Nanobody design against a chagasin domain protein

The target is Proteinase inhibitor I42 chagasin domain-containing protein.

Target sequence: MSFYNDPEIPIKVILGQTFTISLESIPSTGYTWEANYDSTVIELLKPQRFVPNTSAVGGSGLELFDFQTKQHGKTQIKMKMQREWEETPKEVKIFEVHIE

Starting nanobody, numbered sequentially along the chain: QVQLVESGGGLVQPGGSLRLSCAASGFTSSLKSMAWFRQAPGKEREGVSWLFVNYDLTTYVDSVKDRFTISRHNANNTVYLQMNMLKPEDTAIYYCAASSGLIMNDLREHYAYWGQGTQVTVSS

All structures and outcomes here are computed rather than measured, with each change judged by how the predicted interface responds.

Design 1. The binder gets asparagine in place of Leu57 and tryptophan in place of Met104, and it underperforms the starting sequence, our first reference, in silico. Leu57, in CDR2, lies against the target's Phe3, Val51 and Leu64, while Met104 reaches Phe3 from CDR3. The variant has no reliable docked position. A polar amide probably suits this greasy patch poorly, though the bulky tryptophan could also be responsible.

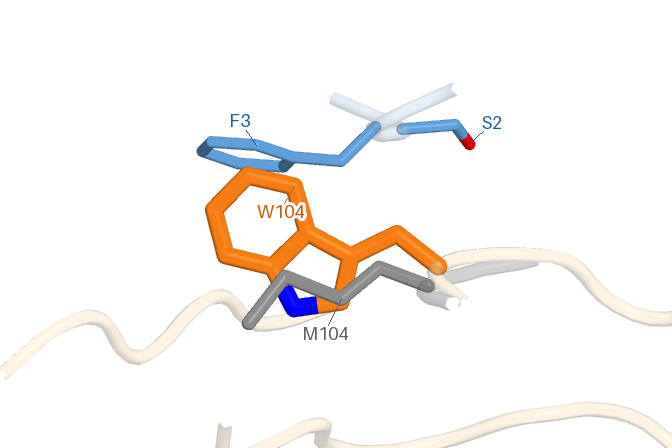
Tryptophan in place of Met104, overlaid on the reference pose near the target's Ser2 and Phe3, with the old side chain gray, the new one orange and target residues blue. The close-ups each come from a single predicted structure, whose polar contacts are dashed; only those that persist from model to model count as bonds in the text.

Design 2. With tryptophan in place of Tyr55 in CDR2, the binder underperforms in silico. The tyrosine hydrogen-bonds to the target's Glu24 and nestles against Val51, Pro52, Asn53, Gly61 and Leu62. With tryptophan, the predicted binding mode becomes uncertain. Since this is a single change, being aromatic is evidently not enough, and the site may need tyrosine's shape or hydroxyl.

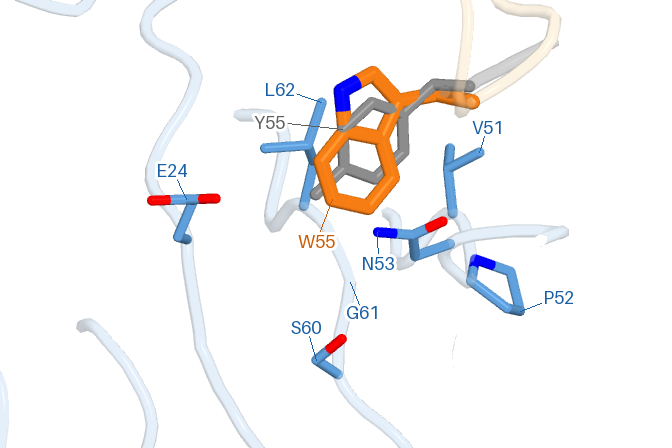
Tryptophan in place of Tyr55, with target residues including Glu24, Pro52 and Leu62.

Design 3. Arginine in place of Phe52 and glycine in place of Asp56, both in CDR2, give a binder that underperforms in silico. Phe52 rests on the target's Leu62, whereas Asp56 only grazes Val51 and Thr54. No dependable complex emerges. Putting a charge against leucine is a plausible cause, but glycine could also loosen the loop.

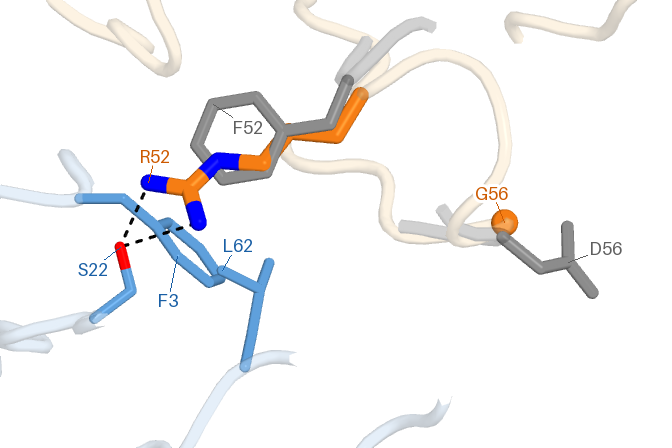
Arginine in place of Phe52 and glycine in place of Asp56, with the target's Phe3, Ser22 and Leu62.

Design 4. This binder has histidine in place of Asn54, glycine in place of Tyr55 and valine in place of Leu107. In silico, it underperforms. In the reference, Asn54 makes backbone hydrogen bonds with the target's Thr54, and Leu107 in CDR3 just brushes Ile9. The variant cannot be placed with confidence. Losing the whole Tyr55 ring is my main suspect, although nothing isolates it.

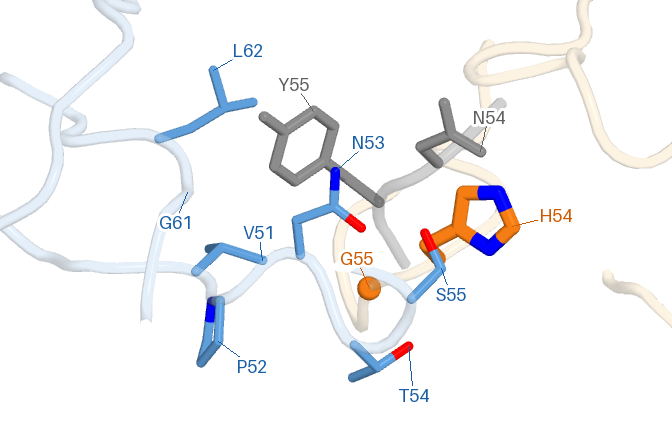
Glycine in place of Tyr55 and histidine in place of Asn54, near the target's Pro52, Thr54 and Leu62.

Design 5. Lysine in place of Thr59 is paired with tryptophan in place of Met104, and the pair underperforms in silico. Both original binder residues touch the target's Phe3, and the new sequence finds no convincing pose. Two larger side chains may crowd that ring. Tryptophan also appears in design 1, but never alone at this position.

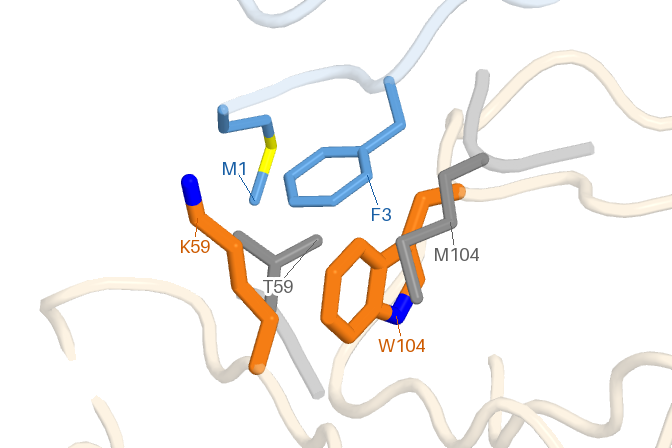
Tryptophan in place of Met104 and lysine in place of Thr59, beside the target's Met1 and Phe3.

Design 6. Isoleucine in place of Phe52, phenylalanine in place of Tyr55 and methionine in place of Leu57 together underperform the reference in silico. The original residues cover the target's hydrophobic surface around Val51, Leu62 and Leu64. The replacements are all hydrophobic, yet the docking is unresolved, which suggests that exact shape or the tyrosine hydroxyl matters too.

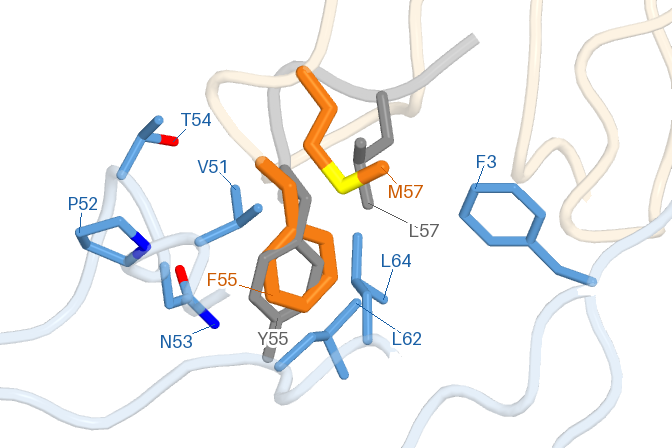
Phenylalanine in place of Tyr55 and methionine in place of Leu57, near the target's Phe3, Val51, Leu62 and Leu64.

Design 7. The changes are isoleucine in place of Tyr55 and leucine in place of Ile103, and the result underperforms in silico. Ile103, in CDR3, has only a glancing contact with the target's Asn5, so the broadly engaged tyrosine seems the larger loss. A branched side chain offers neither its flat face nor its hydrogen bond to the target's Glu24. The new pose is too uncertain to check this.

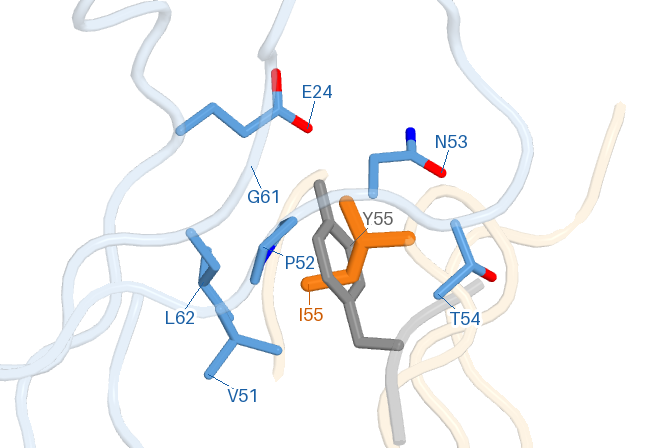
Isoleucine in place of Tyr55, with the target's Glu24, Pro52, Gly61 and Leu62.

Design 8. Given serine in place of Asn54 and arginine in place of Tyr55, the binder underperforms in silico. Arginine might in principle pair with the target's Glu24, but no trustworthy arrangement appears. A flexible, charged chain probably replaces the ring poorly against the target's Pro52 and Leu62, and serine may disturb the neighboring contact with Thr54.

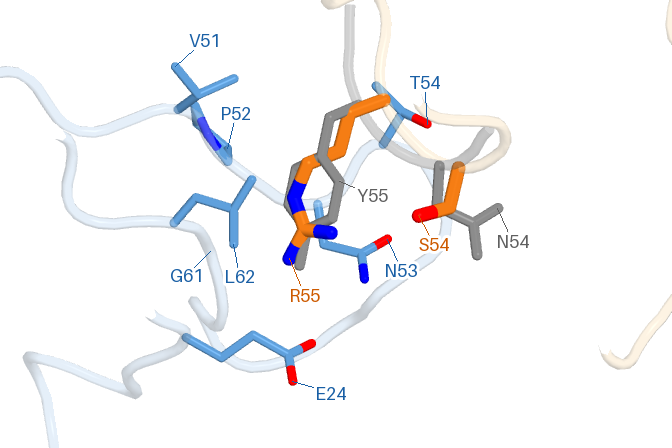
Arginine in place of Tyr55 and serine in place of Asn54, overlaid on the reference pose near the target's Glu24, Thr54 and Leu62.

Design 9. Here CDR2 has glycine in place of Asn54, alanine in place of Tyr55 and glycine in place of Leu57. It underperforms in silico. These changes strip away much of the surface that meets the target's Phe3, Val51, Pro52 and Leu64, and they likely make the loop floppier. Either could explain why the binder no longer settles into a clear position.

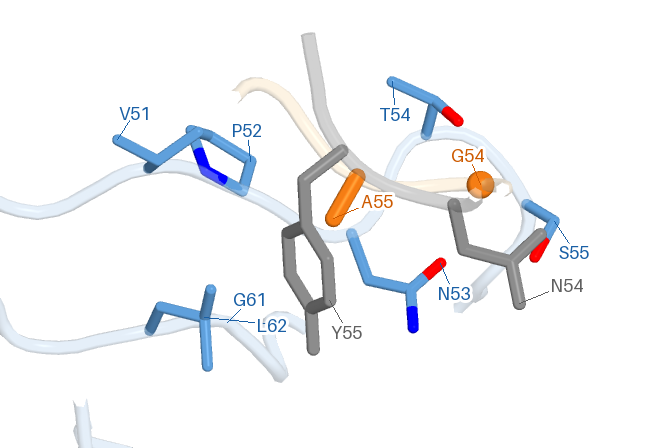
Alanine in place of Tyr55 and glycine in place of Asn54, overlaid on the reference pose beside target residues Val51 to Ser55.

Design 10. With methionine in place of Leu57, serine in place of Thr59 and phenylalanine in place of Leu107, the binder outperforms the reference in silico. Met57 keeps leucine's contacts with the target's Phe3, Val51 and Leu64. Ser59 gives up steady contact, and Phe107 skims the target's Tyr4 instead of Ile9. The gains lie elsewhere: binder Lys32 forms a salt bridge with target Glu24, and binder Leu102 adds packing on Asn5 and a backbone hydrogen bond to Ser22. The binder may be seating differently, though no single change can be credited. All three carry forward into the new reference.

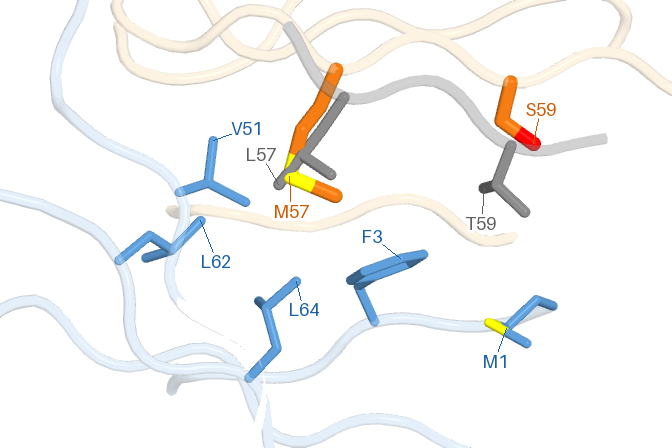
Methionine in place of Leu57 and serine in place of Thr59, with the target's Phe3, Val51 and Leu64.

Design 11. Phenylalanine in place of Asn54, glutamate in place of Asp56 and threonine in place of Met57 make the binder underperform by a wide margin in silico. In this reference, Asn54 hydrogen-bonds to the target's Ser55 as well as Thr54. The variant lacks a credible pose. A large ring may not fit against that polar loop, and threonine may be too short to cover the target's Phe3 and Leu64.

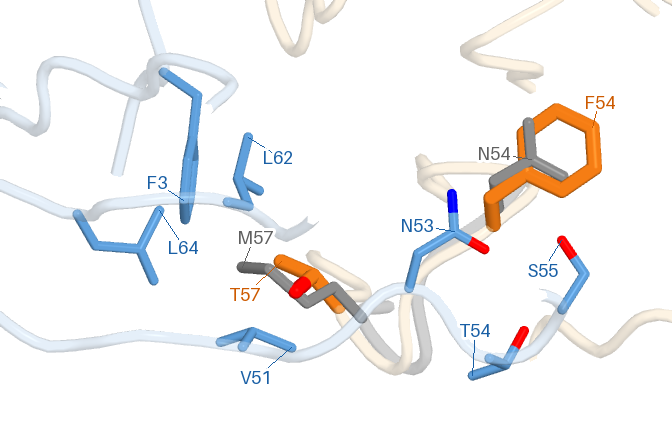
Phenylalanine in place of Asn54 and threonine in place of Met57, near the target's Thr54, Ser55, Phe3 and Leu64.

Design 12. This one has leucine in place of Met57 and threonine in place of Asn105 in CDR3. It strongly outperforms the reference in silico. The restored leucine meets the same target residues as methionine, and Thr105 lightly touches Tyr4, where asparagine skirted Ser2, Phe3 and Tyr4. Nearby, binder Ile103 now packs against the target's Tyr4 and Ile9, and Phe107 against Lys12. The binder loses its Lys32 salt bridge and Tyr55 hydrogen bond to Glu24, along with the Leu102 backbone bond to Asn5. Better CDR3 packing seems to outweigh those polar links. Both changes enter the reference.

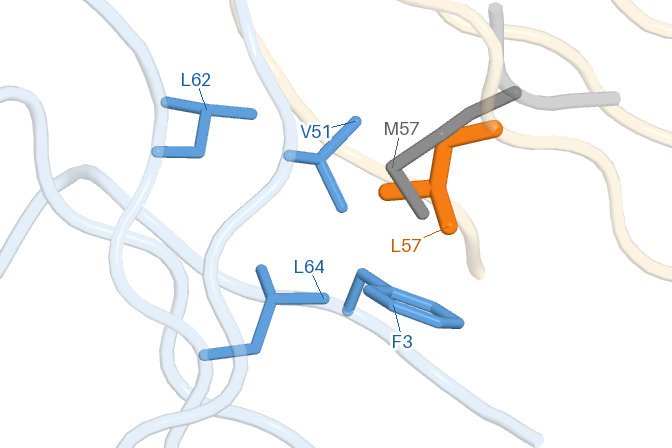
Leucine in place of Met57, with the target's Phe3, Val51, Leu62 and Leu64.

Design 13. Asparagine in place of Phe52, arginine in place of Asn54 and arginine in place of Ser59 yield a binder that badly underperforms in silico. Phe52 lies on the target's Phe3 and Leu62 in this reference, and Ser59 is at the fringe of Met1 and Phe3. The prediction offers no firm placement. Removing a ring and adding long cations probably suits this mostly uncharged surface poorly.

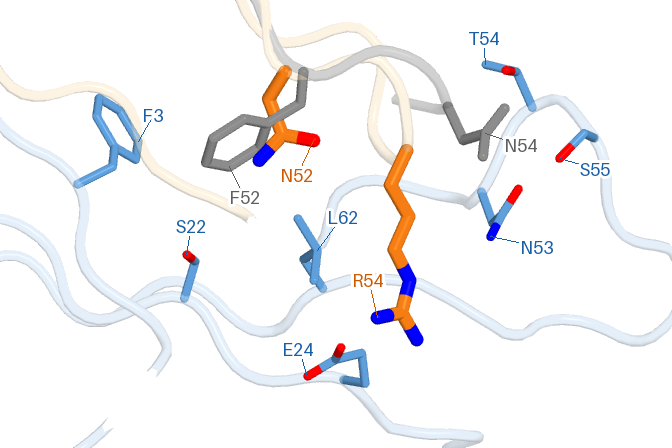
Arginine in place of Asn54 and asparagine in place of Phe52, overlaid on the reference pose near the target's Phe3, Thr54 and Leu62.

Design 14. With tyrosine in place of Asp56 and methionine in place of Leu57, the binder underperforms heavily in silico. Tyr56 leans on the target's Thr54, which aspartate hardly reaches, and Met57 keeps the usual partners. Binder Tyr55 regains its hydrogen bond to Glu24 and Leu102 packs there too, while Asn54 loses its bond to the target's Ser55. These contacts do not readily explain so large a drop. Together with design 12, the result hints that leucine fits position 57 better, but neither comparison isolates it.

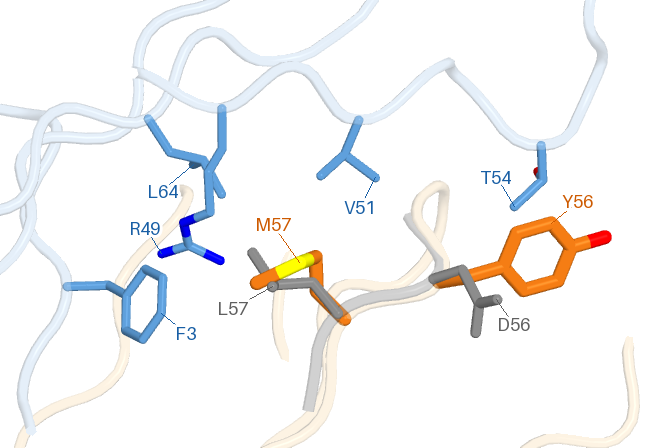
Methionine in place of Leu57 and tyrosine in place of Asp56, with the target's Phe3, Val51, Thr54 and Leu64.

Design 15. Phenylalanine in place of Tyr55 comes with alanine in place of Ser59, and in silico the combination underperforms sharply. Phe55 keeps all of tyrosine's packing partners, and Ala59 picks up contact with the target's Met1. Each change removes a hydroxyl, but the reference's Tyr55 already lacks its bond to the target's Glu24. The contacts leave this outcome unexplained.

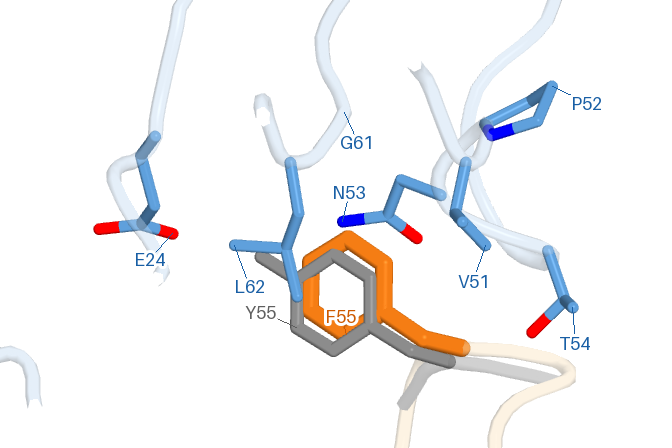
Phenylalanine in place of Tyr55, with the target's Glu24, Pro52, Gly61 and Leu62.

Design 16. A binder with arginine in place of Asn54 and valine in place of Tyr55 greatly underperforms in silico. The reference uses these neighbors to hold the target stretch from Val51 to Ser55, and the variant has no well-defined pose. Valine is probably too small to replace the ring, while arginine may crowd the close approach to the target's Thr54.

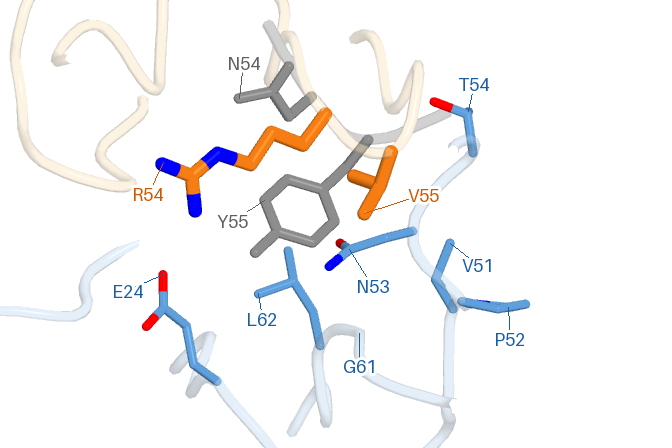
Valine in place of Tyr55 and arginine in place of Asn54, near the target's Pro52, Thr54 and Leu62.

Design 17. The binder takes serine in place of Asn54, serine in place of Leu57 and isoleucine in place of Ser59, and underperforms severely in silico. Its position on the target becomes uncertain. As in designs 1, 9 and 11, a small or polar residue replaces the hydrophobic one facing the target's Phe3, Val51 and Leu64. The pattern is suggestive, although other changes accompany it each time.

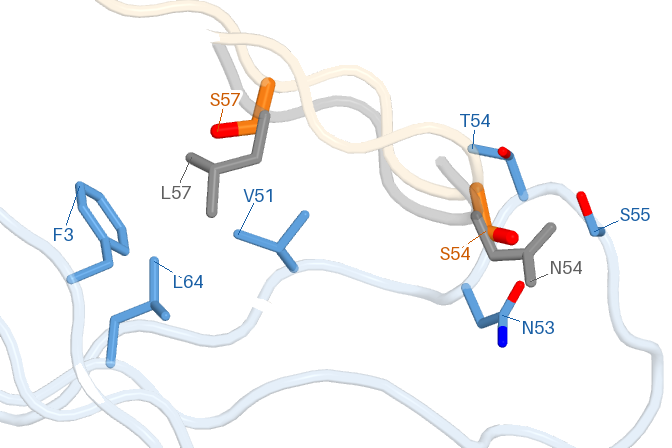
Serine in place of both Asn54 and Leu57, near the target's Phe3, Val51, Thr54 and Leu64.

Design 18. Glycine in place of Asn54 and threonine in place of Ser59 produce a design that underperforms by a large margin in silico. Gly54 keeps the backbone hydrogen bonds to the target's Thr54 but loses the bond to Ser55. Thr59 rests on the target's Phe3, and binder Tyr55 and Leu102 regain their contacts with Glu24. Asparagine may help hold the loop in shape, or threonine may undo a benefit of serine; the two cannot be separated here.

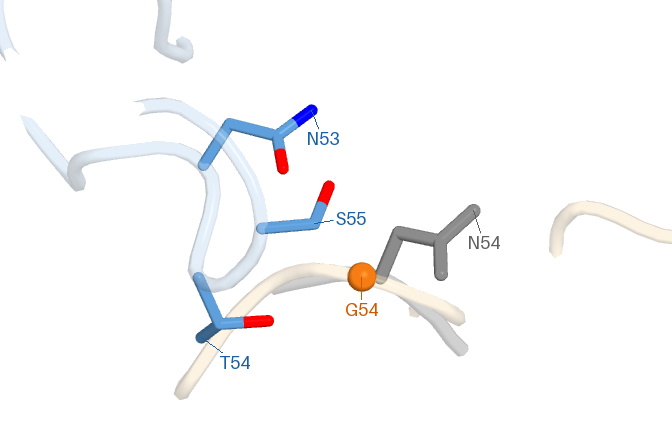
Glycine in place of Asn54, beside the target's Asn53, Thr54 and Ser55.

Design 19. With leucine in place of Gly101 in CDR3, the binder outperforms the reference in silico. Glycine has no stable contact, whereas leucine lies against the target's Ile9. Binder Ile103 gives up its own contact with Ile9, and Thr105 now packs on the target's Tyr4. This single change earns the credit, probably by covering a hydrophobic side chain and letting the loop settle. It is kept.

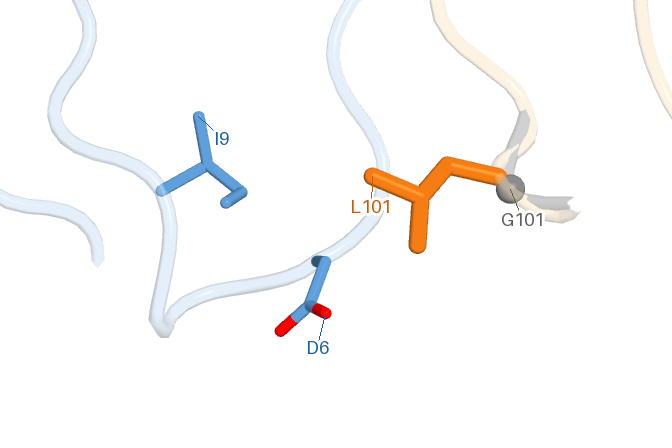
Leucine in place of Gly101, with the target's Asp6 and Ile9.

Design 19 is the best overall, far outperforming the start in silico, and its interface is confidently predicted. It has serine in place of Thr59, leucine in place of Gly101, threonine in place of Asn105 and phenylalanine in place of Leu107.

Final sequence: QVQLVESGGGLVQPGGSLRLSCAASGFTSSLKSMAWFRQAPGKEREGVSWLFVNYDLTSYVDSVKDRFTISRHNANNTVYLQMNMLKPEDTAIYYCAASSLLIMTDFREHYAYWGQGTQVTVSS

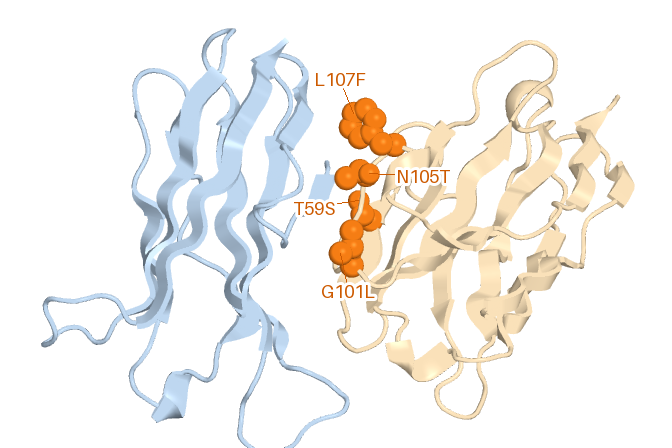
The whole final complex, with the target pale blue, the binder pale orange and side chains that differ from the start as orange spheres.

The predictions favor keeping the CDR2 core as it starts. That means aromatic Phe52 on the target's Leu62, compact Asn54 making backbone hydrogen bonds with Thr54, Tyr55 against Pro52, Asn53, Gly61 and Leu62, and hydrophobic Leu57 on Phe3 and Leu64. Every design that replaces Phe52, Asn54 or Tyr55 underperforms, though only tryptophan at 55 is tested alone. Binder position 59 does best with serine, always alongside other changes.

In CDR3, the predictions favor mostly nonpolar packing along the target's N-terminal segment. Binder Leu101 and His110 meet Ile9, Leu102 meets Asn5, Ile103 and Thr105 meet Tyr4, and Phe107 meets Lys12. Met104 both packs on the target's Phe3 and pairs with its backbone. Of these, leucine at 101 has the most direct support.

The computed results argue against bulky or charged residues at binder position 54, polar ones at 52, small or polar ones at 57, long cations at 59 and tryptophan at 104, with the caveat that these come from combined changes. They also give little reason to chase polar bonds to the target's Glu24, since the best design does without them.